# Side-chain swaps in a minibinder against adenylate kinase

The starting design is a 66-residue minibinder, modeled with its strands, first helix and several loops resting against bacterial adenylate kinase.

Starting design: EDEESYNEVIKYGKEFLKSKGNPEVLKLLEKYKPIYDSEPYPEDKNIIIITVFLPEGTLLFRVPKQ

Target: MNIILLGAPGSGKGTQAAFLIEQHGLTHLSTGDMLRAEIAADSDLGRQAKSIMESGALVSDDIVIAMIAARLSEKGALFDGFPRTIAQAEALDKLLAGRGSQIDRVIELQVDNEEIVKRMLARGRSDDNEETIRNRLAVFEAQTKPLIAYYETQGKLRSIDGSGELDAIRARIEAALA

Computed backbone of the complex, before any changes:
């Protein structure tokens, strides 16, 4: 089972990701983890990525897709932080289709922006402020809106109320995966 | 558990990218004003991995927290 988990900064996405990974035995696919593994293995991809990172250049979507491809298995995956654009989503769908699989669900964890601001101010450092937090939320929303529409037209989007108790949120997510 | 403040993540990321002097990247950062995502580097807790997603591609790099 392949899941994309979408949630704004401060939405509690990381906590729910950890539950899903453990509950379903999913491979967690994050850009940082994949990069670290390729570099540690001294793979061709790891050497390419290391060179690009050290120069401060853009890592192409092809390299990120190749890192994902190297980690796909019969275990399901949780995609975290990728895709973020339509081009990335199309490339991921193409990769999965070529392996006889697909994204099964896209979970959008919804939390009211005012609640996120409160959470981040309460847990943030003294140099974070409301304006910075709200700007980060606005950029995230603008960036993810087309991605949400893309998967919604495929019938894969499940929007989940991310407010309330952790166990209740977890239960709503699990129901959406059924 | 505490995360680096968003202002600190932006500072670390901008300083790194400016030090590399890639004018195409700097123009894209100004154009899109993207968010900077961070995650811990498992081998050294004083390093973070920063990711910036742009329509043209992804910036991915490691920086010290200080």
């Amino acid at each position: 089972m392949n899941i994309i988990l979408l949630g704004a900064p401060g939405s509690g996405k990381g906590t729910q990701a950890a539950f899903l990974i453990e509950q379903h035995g999913l491979t967690h696919l994050s850009t940082g983890d994949m990069l670290r593994a390729e570099i540690a293995a001294d793979s061709d991809l790891g050497r390419q990525a290391k060179s690009i990172m050290e120069s401060g250049a853009l890592v192409s979507d092809d390299i990120v897709i190749a890192m994902i491809a190297a980690r796909l298995s019969e275990k399901g995956a949780l995609f975290d932080g990728f895709p973020r654009t339509i081009a990335q989503a199309e490339a991921l769908d193409k990769l999965l289709a070529g392996r006889g699989s697909q994204i099964d669900r896209v979970i959008e964890l919804q939390v009211d922006n005012e609640e996120i601001v409160k959470r981040m101010l309460a847990r943030g450092r003294s140099d974070d402020n409301e304006e910075t937090i709200r700007n980060r939320l606005a950029v995230f929303e603008a960036q993810t809106k087309p991605l949400i529409a893309y998967y919604e037209t495929q019938g894969k989007l499940r929007s989940i109320d991310g407010s309330g108790e952790l166990d209740a949120i977890r239960a709503r997510i699990e129901a959406a995966l059924a | 558990e505490d995360e680096e403040s968003y202002n600190e993540v932006i500072k670390y990321g901008k300083e790194f990218l400016k030090s590399k002097g890639n004018p195409e990247v700097l123009k894209l950062l100004e154009k899109y004003k993207p968010i900077y995502d961070s995650e811990p580097y498992p081998e050294d807790k004083n390093i973070i991995i920063i990711t910036v997603f742009l329509p043209e591609g992804t910036l991915l790099f490691r920086v010290p927290k200080q």

Binder Thr58 pairs backbone to backbone with target Val59, and binder Leu60 lies against target Thr31, Leu35 and Met53. The binder's first helix reaches the target around Gly56 and Asp127, while binder Asp37 and Glu43 form salt bridges with target Arg84 and Arg36, respectively.

All complexes here are computed models, and all binding outcomes are predictions drawn from them, not measurements. Each variant makes one swap in the reference, the best binder so far.

## Asparagine 7 to histidine

What does changing asparagine 7 to histidine do? Predicted affinity is about the same, and the starting design remains the reference. Asn7, in the binder's first helix, hydrogen-bonds to the backbone of target Asp127. His7 makes no lasting contact, but binder Asn22 gains a bond to the backbone of target Ser55, which may compensate.

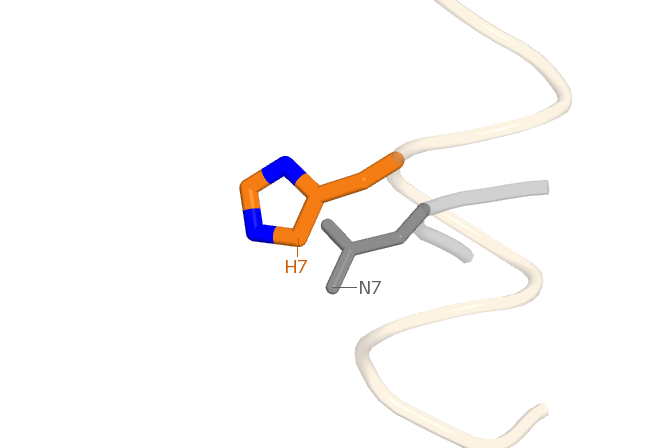
Asparagine 7 to histidine, with the old binder overlaid on the new pose: the old side chain is gray, the new one orange, and target residues, otherwise blue, are too distant to draw. The close-ups each come from a single predicted structure, whose polar contacts are dashed; a bond that most other predictions lack is treated as absent in the text.

## Asparagine 22 to arginine

How does asparagine 22 to arginine fare? It comes out ahead in the prediction and becomes the reference. In this binder loop, asparagine only grazes target Gly56 and Ala57. Arginine settles against both and hydrogen-bonds to the backbone and side chain of target Ser55. Its reach and hydrogen-bond donors probably outweigh the bonds that binder Tyr6 and Asn7 lose to target Asp128 and Asp127.

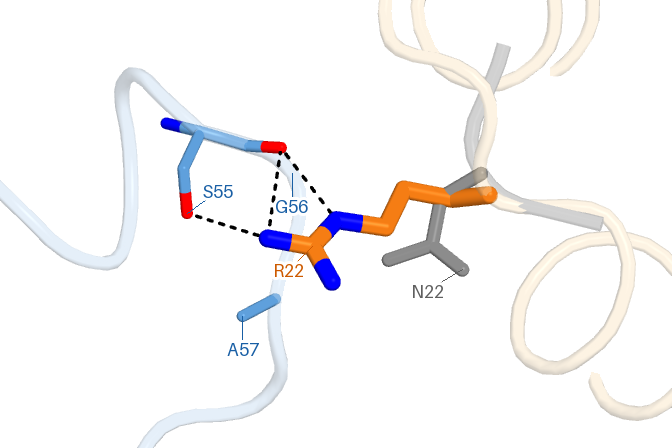
Asparagine 22 to arginine, with target Ser55, Gly56 and Ala57.

## Glutamate 4 to phenylalanine

What follows from changing glutamate 4 to phenylalanine? Predicted affinity is much higher, and the swap is carried forward. Glu4, in a binder loop, only brushes target Arg125, and Phe4 has no steady partner, so its own contacts do not explain the gain. The effect may be indirect: binder Asp2 now rests on target Arg125 and binder Ser5 on target Asp127, although binder Asp37 loses its bridge to target Arg84.

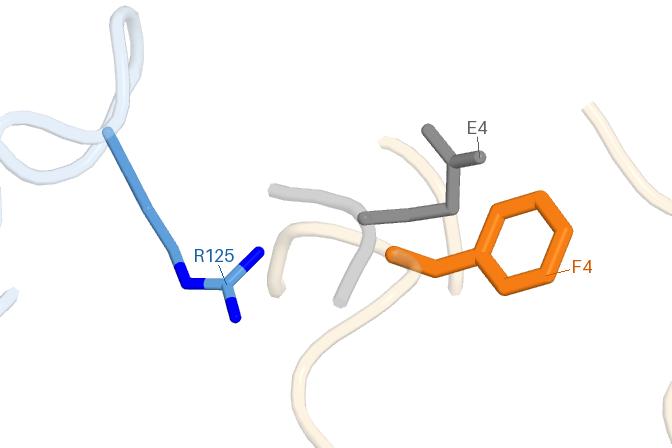
Glutamate 4 to phenylalanine, with target Arg125.

## Tyrosine 32 to asparagine

Does tyrosine 32 to asparagine make a difference? The prediction is essentially level, so the reference stays. Neither side chain keeps hold of the target from this binder loop, which may be why losing the ring is tolerated.

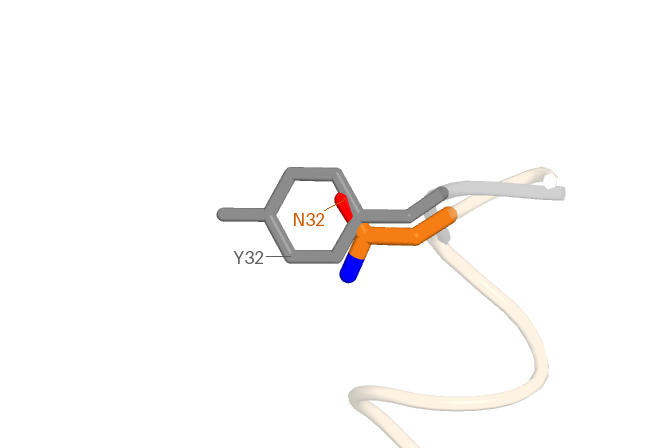
Tyrosine 32 to asparagine, with no target residue near enough to draw.

## Glutamate 56 to phenylalanine

What is the effect of glutamate 56 to phenylalanine? The swap is expected to reduce affinity sharply and is dropped. Binder Glu56 sits in a loop, in only marginal contact with target Leu58, yet with phenylalanine the binder cannot be placed reliably on the target. The loop may need a polar residue, but there are no dependable new contacts to support an explanation.

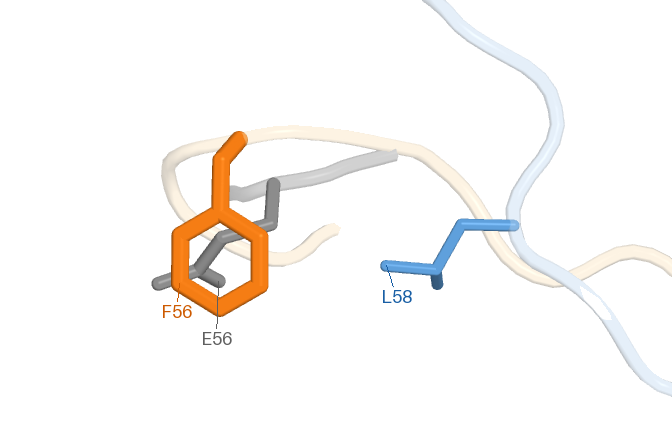
Glutamate 56 to phenylalanine, with target Leu58.

## Aspartate 2 to glutamate

How does aspartate 2 to glutamate compare with the reference? It comes out far behind in the prediction, so aspartate stays. Near the start of the binder chain, Asp2 forms a salt bridge with target Arg123 and lies against target Arg125, bonding to it through its own backbone. Glu2 keeps none of this, and binder Asp37 loses a bridge to target Arg36. With the charge unchanged, the extra length seems to be what upsets this arrangement.

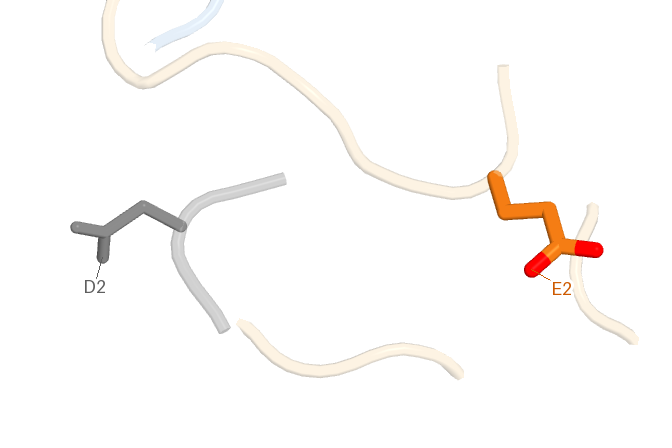
Aspartate 2 to glutamate, with the old binder overlaid on the new pose and no target residue close enough to show.

## Arginine 22 to histidine

What happens on changing arginine 22 to histidine? Predicted affinity is much lower, and the reference keeps arginine. Binder His22 still meets target Gly56 and Ala57 and bonds to the backbone of Ser55, but it neither lies against that serine nor bonds to its side chain. The shorter residue apparently cannot engage the serine fully. Binder Asp2 also slips off target Arg125, which may add to the cost.

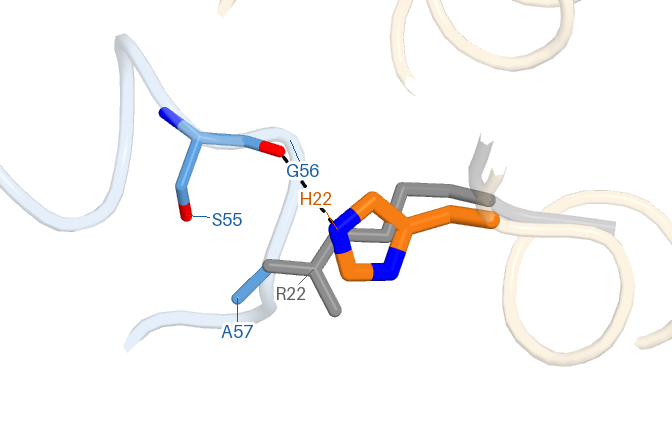
Arginine 22 to histidine, with target Ser55, Gly56 and Ala57.

## Leucine 54 to isoleucine

Where does leucine 54 to isoleucine leave the design? The variant falls far behind in the prediction and is set aside. Leu54, on the binder's second strand, makes a hydrophobic contact with target Leu58. With isoleucine, no trustworthy placement of the binder emerges. Branching closer to the backbone may disturb a close fit, though the model cannot confirm it.

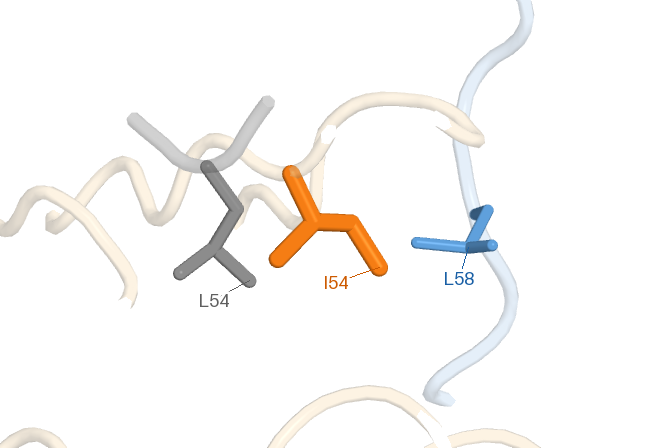
Leucine 54 to isoleucine, with target Leu58.

## Phenylalanine 53 to glutamine

What does phenylalanine 53 to glutamine bring? It is expected to reduce affinity and is not kept. On the binder's second strand, Phe53 lies against target Thr31 and Arg84. Glutamine retains Arg84 and hydrogen-bonds to target Gln88 and the Gly81 backbone, but gives up Thr31. The new bonds probably do not repay the lost nonpolar surface and the cost of taking an amide out of water.

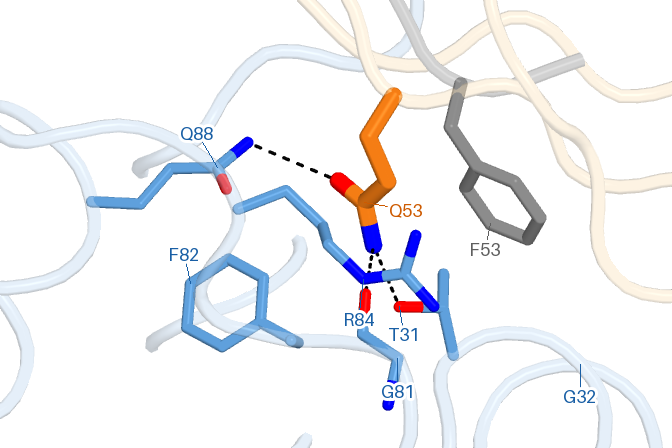
Phenylalanine 53 to glutamine, with target residues including Thr31, Gly81, Arg84 and Gln88.

## Aspartate 37 to alanine

How does the design respond to aspartate 37 to alanine? Predicted affinity is far lower, so the reference stands. Asp37, on the binder's first strand, forms a salt bridge with target Arg36. Small, uncharged alanine makes no steady contact, and the lost charge pairing is the likely cause. Binder Glu39 also ends up near target Asp33, bringing negative charges together.

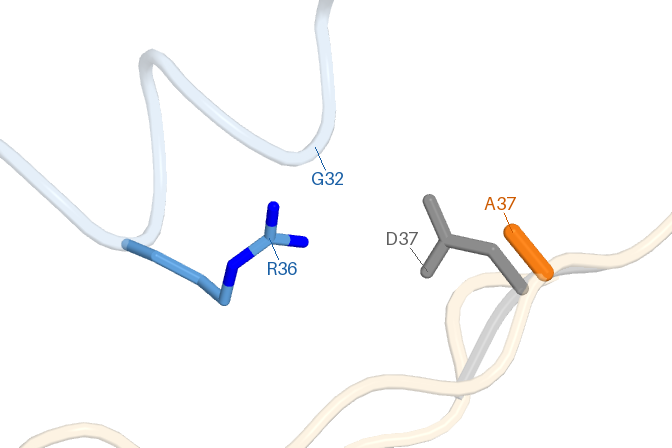
Aspartate 37 to alanine, with target Gly32 and Arg36.

## Isoleucine 35 to aspartate

What comes of changing isoleucine 35 to aspartate? The swap is expected to enhance affinity, and this variant becomes the reference. From a binder loop, Ile35 touches target Arg84 and Phe140. Aspartate leaves Phe140 but stays against Arg84, forming salt bridges with it and with target Arg136. A negative charge seems to suit these arginines better than a hydrocarbon does. Elsewhere, binder Asp2 loosens from target Arg125.

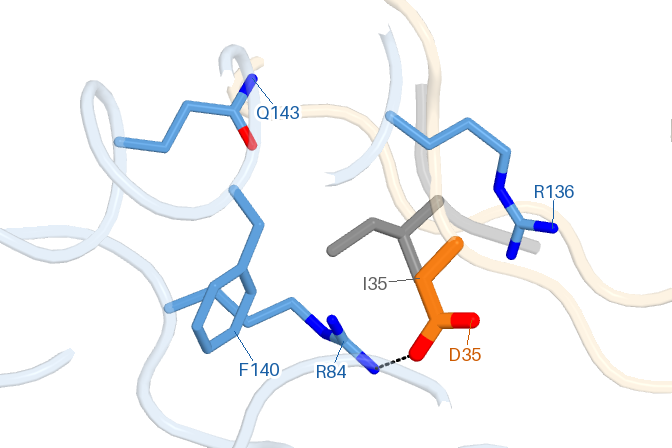
Isoleucine 35 to aspartate, with target Arg84, Arg136, Phe140 and Gln143.

## Phenylalanine 53 to asparagine

How does phenylalanine 53 to asparagine turn out? It comes out behind in the prediction, and phenylalanine stays. Like glutamine, binder Asn53 holds on to target Arg84 but loses Thr31, again suggesting that a polar amide is a poor substitute for the ring. Binder Asp35 also loses its bridge to target Arg84.

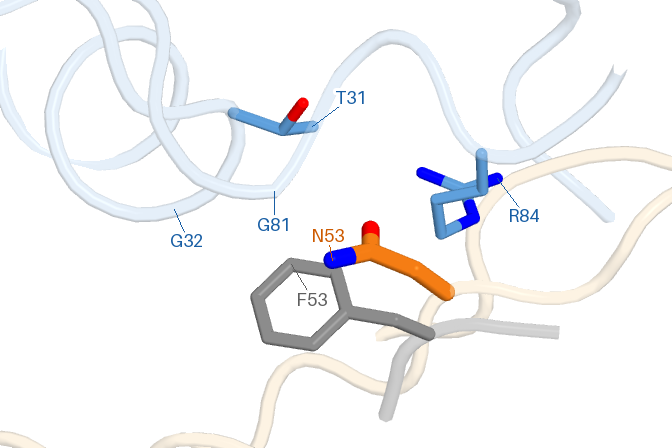
Phenylalanine 53 to asparagine, with target Thr31, Gly32, Gly81 and Arg84.

## Aspartate 2 to glutamate, with Asp35 present

What does aspartate 2 to glutamate do in the current reference? Predicted affinity hardly moves, and the swap is not adopted. Binder Asp2 now only skims target Arg125, so Glu2, which has no stable contact, gives up little. The earlier penalty probably reflects contacts that this reference already lacks: the cost of a swap depends on the design around it.

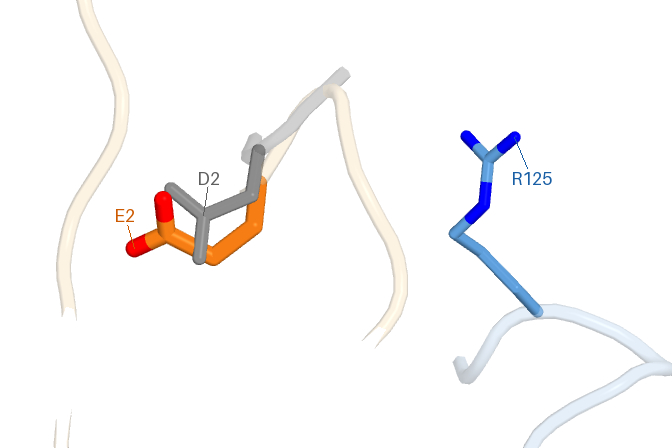
Aspartate 2 to glutamate, with target Arg125.

## Tyrosine 41 to isoleucine

What results from tyrosine 41 to isoleucine? Predicted affinity is lower, leaving the reference unchanged. Tyr41 extends from a binder loop to target Ile39 and Met53, both nonpolar helix residues. Isoleucine is hydrophobic but holds neither, presumably because it is too short. Nearby, binder Pro42 parts from target Arg36, and binder Glu43 loses its bridge to target Lys50.

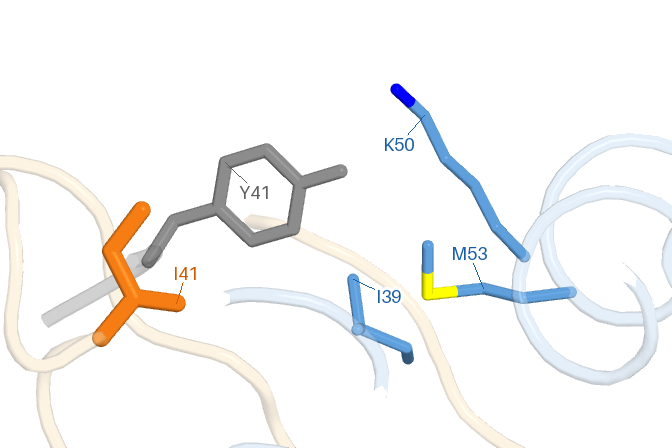
Tyrosine 41 to isoleucine, with target Ile39, Lys50 and Met53.

## Arginine 62 to asparagine

Where does arginine 62 to asparagine place? The prediction puts it behind the reference, so arginine stays. From the binder's third strand, Arg62 rests on target Met53 and forms a salt bridge with target Glu54. Asparagine scarcely reaches Met53 and has no charge to offer Glu54, suggesting that both length and charge are useful here.

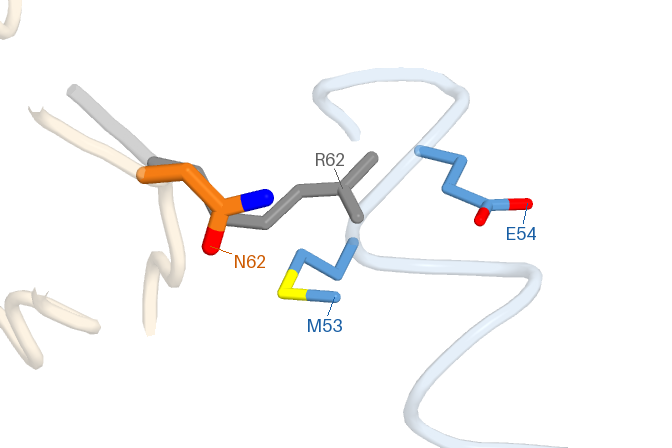
Arginine 62 to asparagine, with target Met53 and Glu54.

## Phenylalanine 53 to leucine

How does phenylalanine 53 to leucine perform? It comes out about even in the prediction, and the reference keeps phenylalanine. Binder Leu53 preserves the contacts with target Thr31 and Arg84 and adds Gly81. Compared with the amides, this suggests that nonpolar bulk matters more than aromaticity. Binder Asp35 loses its salt bridges, perhaps offset by new contacts such as a bond from the backbone of binder Leu54 to target Arg84.

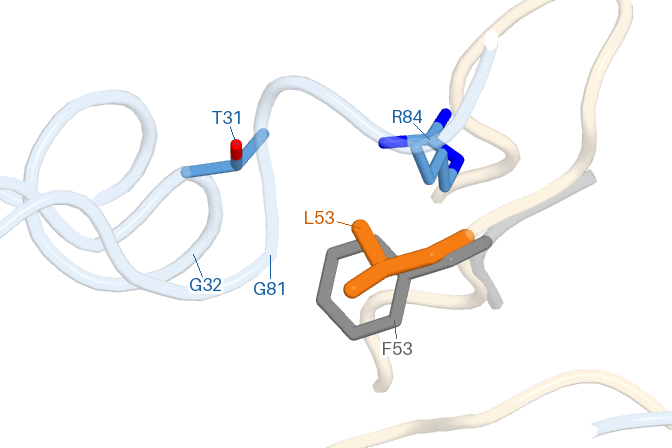
Phenylalanine 53 to leucine, with target Thr31, Gly32, Gly81 and Arg84.

## Serine 5 to asparagine

Does serine 5 to asparagine shift the outcome? Affinity is expected to stay much the same, and the swap is left out. Ser5, in a binder loop, hydrogen-bonds to target Asp127, whereas Asn5 only brushes target Asp127 and Asp128. That bond appears to contribute little.

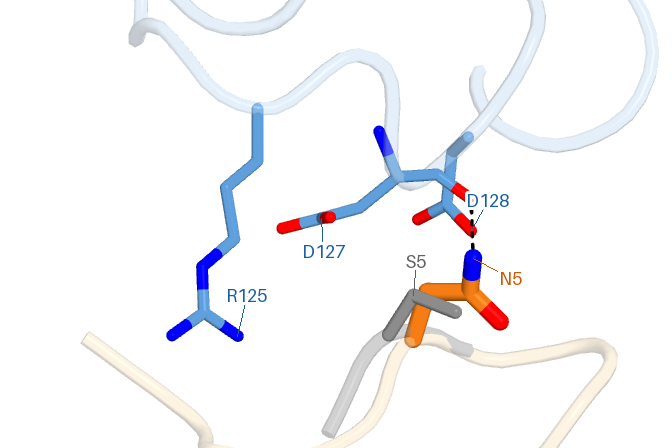
Serine 5 to asparagine, with target Arg125, Asp127 and Asp128.

## Phenylalanine 61 to tyrosine

What changes with phenylalanine 61 to tyrosine? Predicted affinity is about equal, and the reference holds. On the binder's third strand, either ring makes only glancing contact with target Met53, so the added hydroxyl seems to offer little. Binder Glu3, Ser5 and Glu8 gain contacts with target Arg125 without a clear benefit.

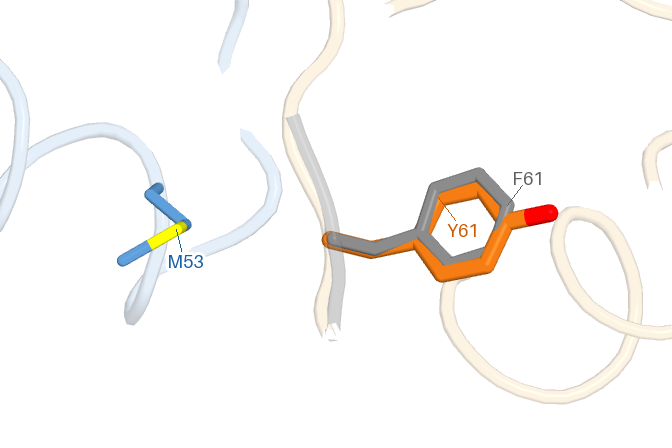
Phenylalanine 61 to tyrosine, with target Met53.

## The best design overall

The best design combines asparagine 22 to arginine, glutamate 4 to phenylalanine and isoleucine 35 to aspartate. It comes out far ahead of the starting design in the prediction, and its interface is modeled with confidence.

Its sequence: EDEFSYNEVIKYGKEFLKSKGRPEVLKLLEKYKPDYDSEPYPEDKNIIIITVFLPEGTLLFRVPKQ

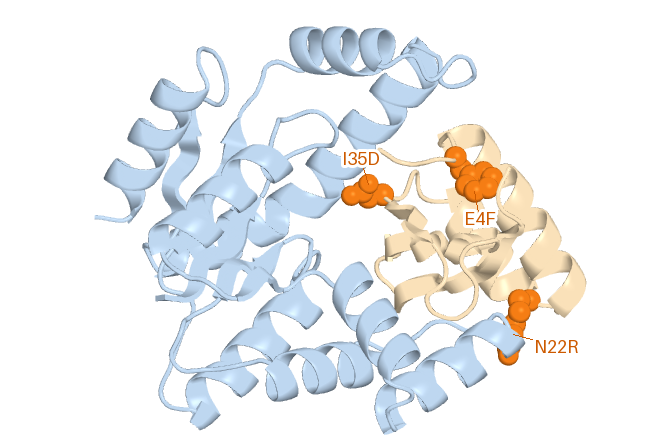
The whole final complex, with the target pale blue, the binder pale orange and the side chains that differ from the start as orange spheres.

## What this target wants from a binder

The predictions favor acidic residues facing the target's arginines: binder Asp37 at target Arg36, and binder Asp35 at target Arg84 and Arg136. They favor arginine at binder position 22, bonding to target Ser55, and at position 62, spanning target Met53 and Glu54.

For nonpolar contacts, they favor phenylalanine or leucine at binder position 53 against target Thr31 and Arg84, leucine at 54 against target Leu58, and tyrosine at 41 against target Ile39 and Met53. Phenylalanine is strongly preferred to glutamate at binder position 4, though no direct contact explains it. Binder Thr58, Leu59 and Leu60 meet the target in both the starting and best designs, but no variant tests them.

The changes to avoid in the binder, by these predictions, are shorter side chains at 22, 41 and 62, polar amides at 53, loss of the acid at 37, isoleucine at 54 and phenylalanine at 56. Positions 5, 7, 32 and 61 tolerate the swaps tried, while glutamate at 2 is costly only in the reference where aspartate is closely engaged with the target.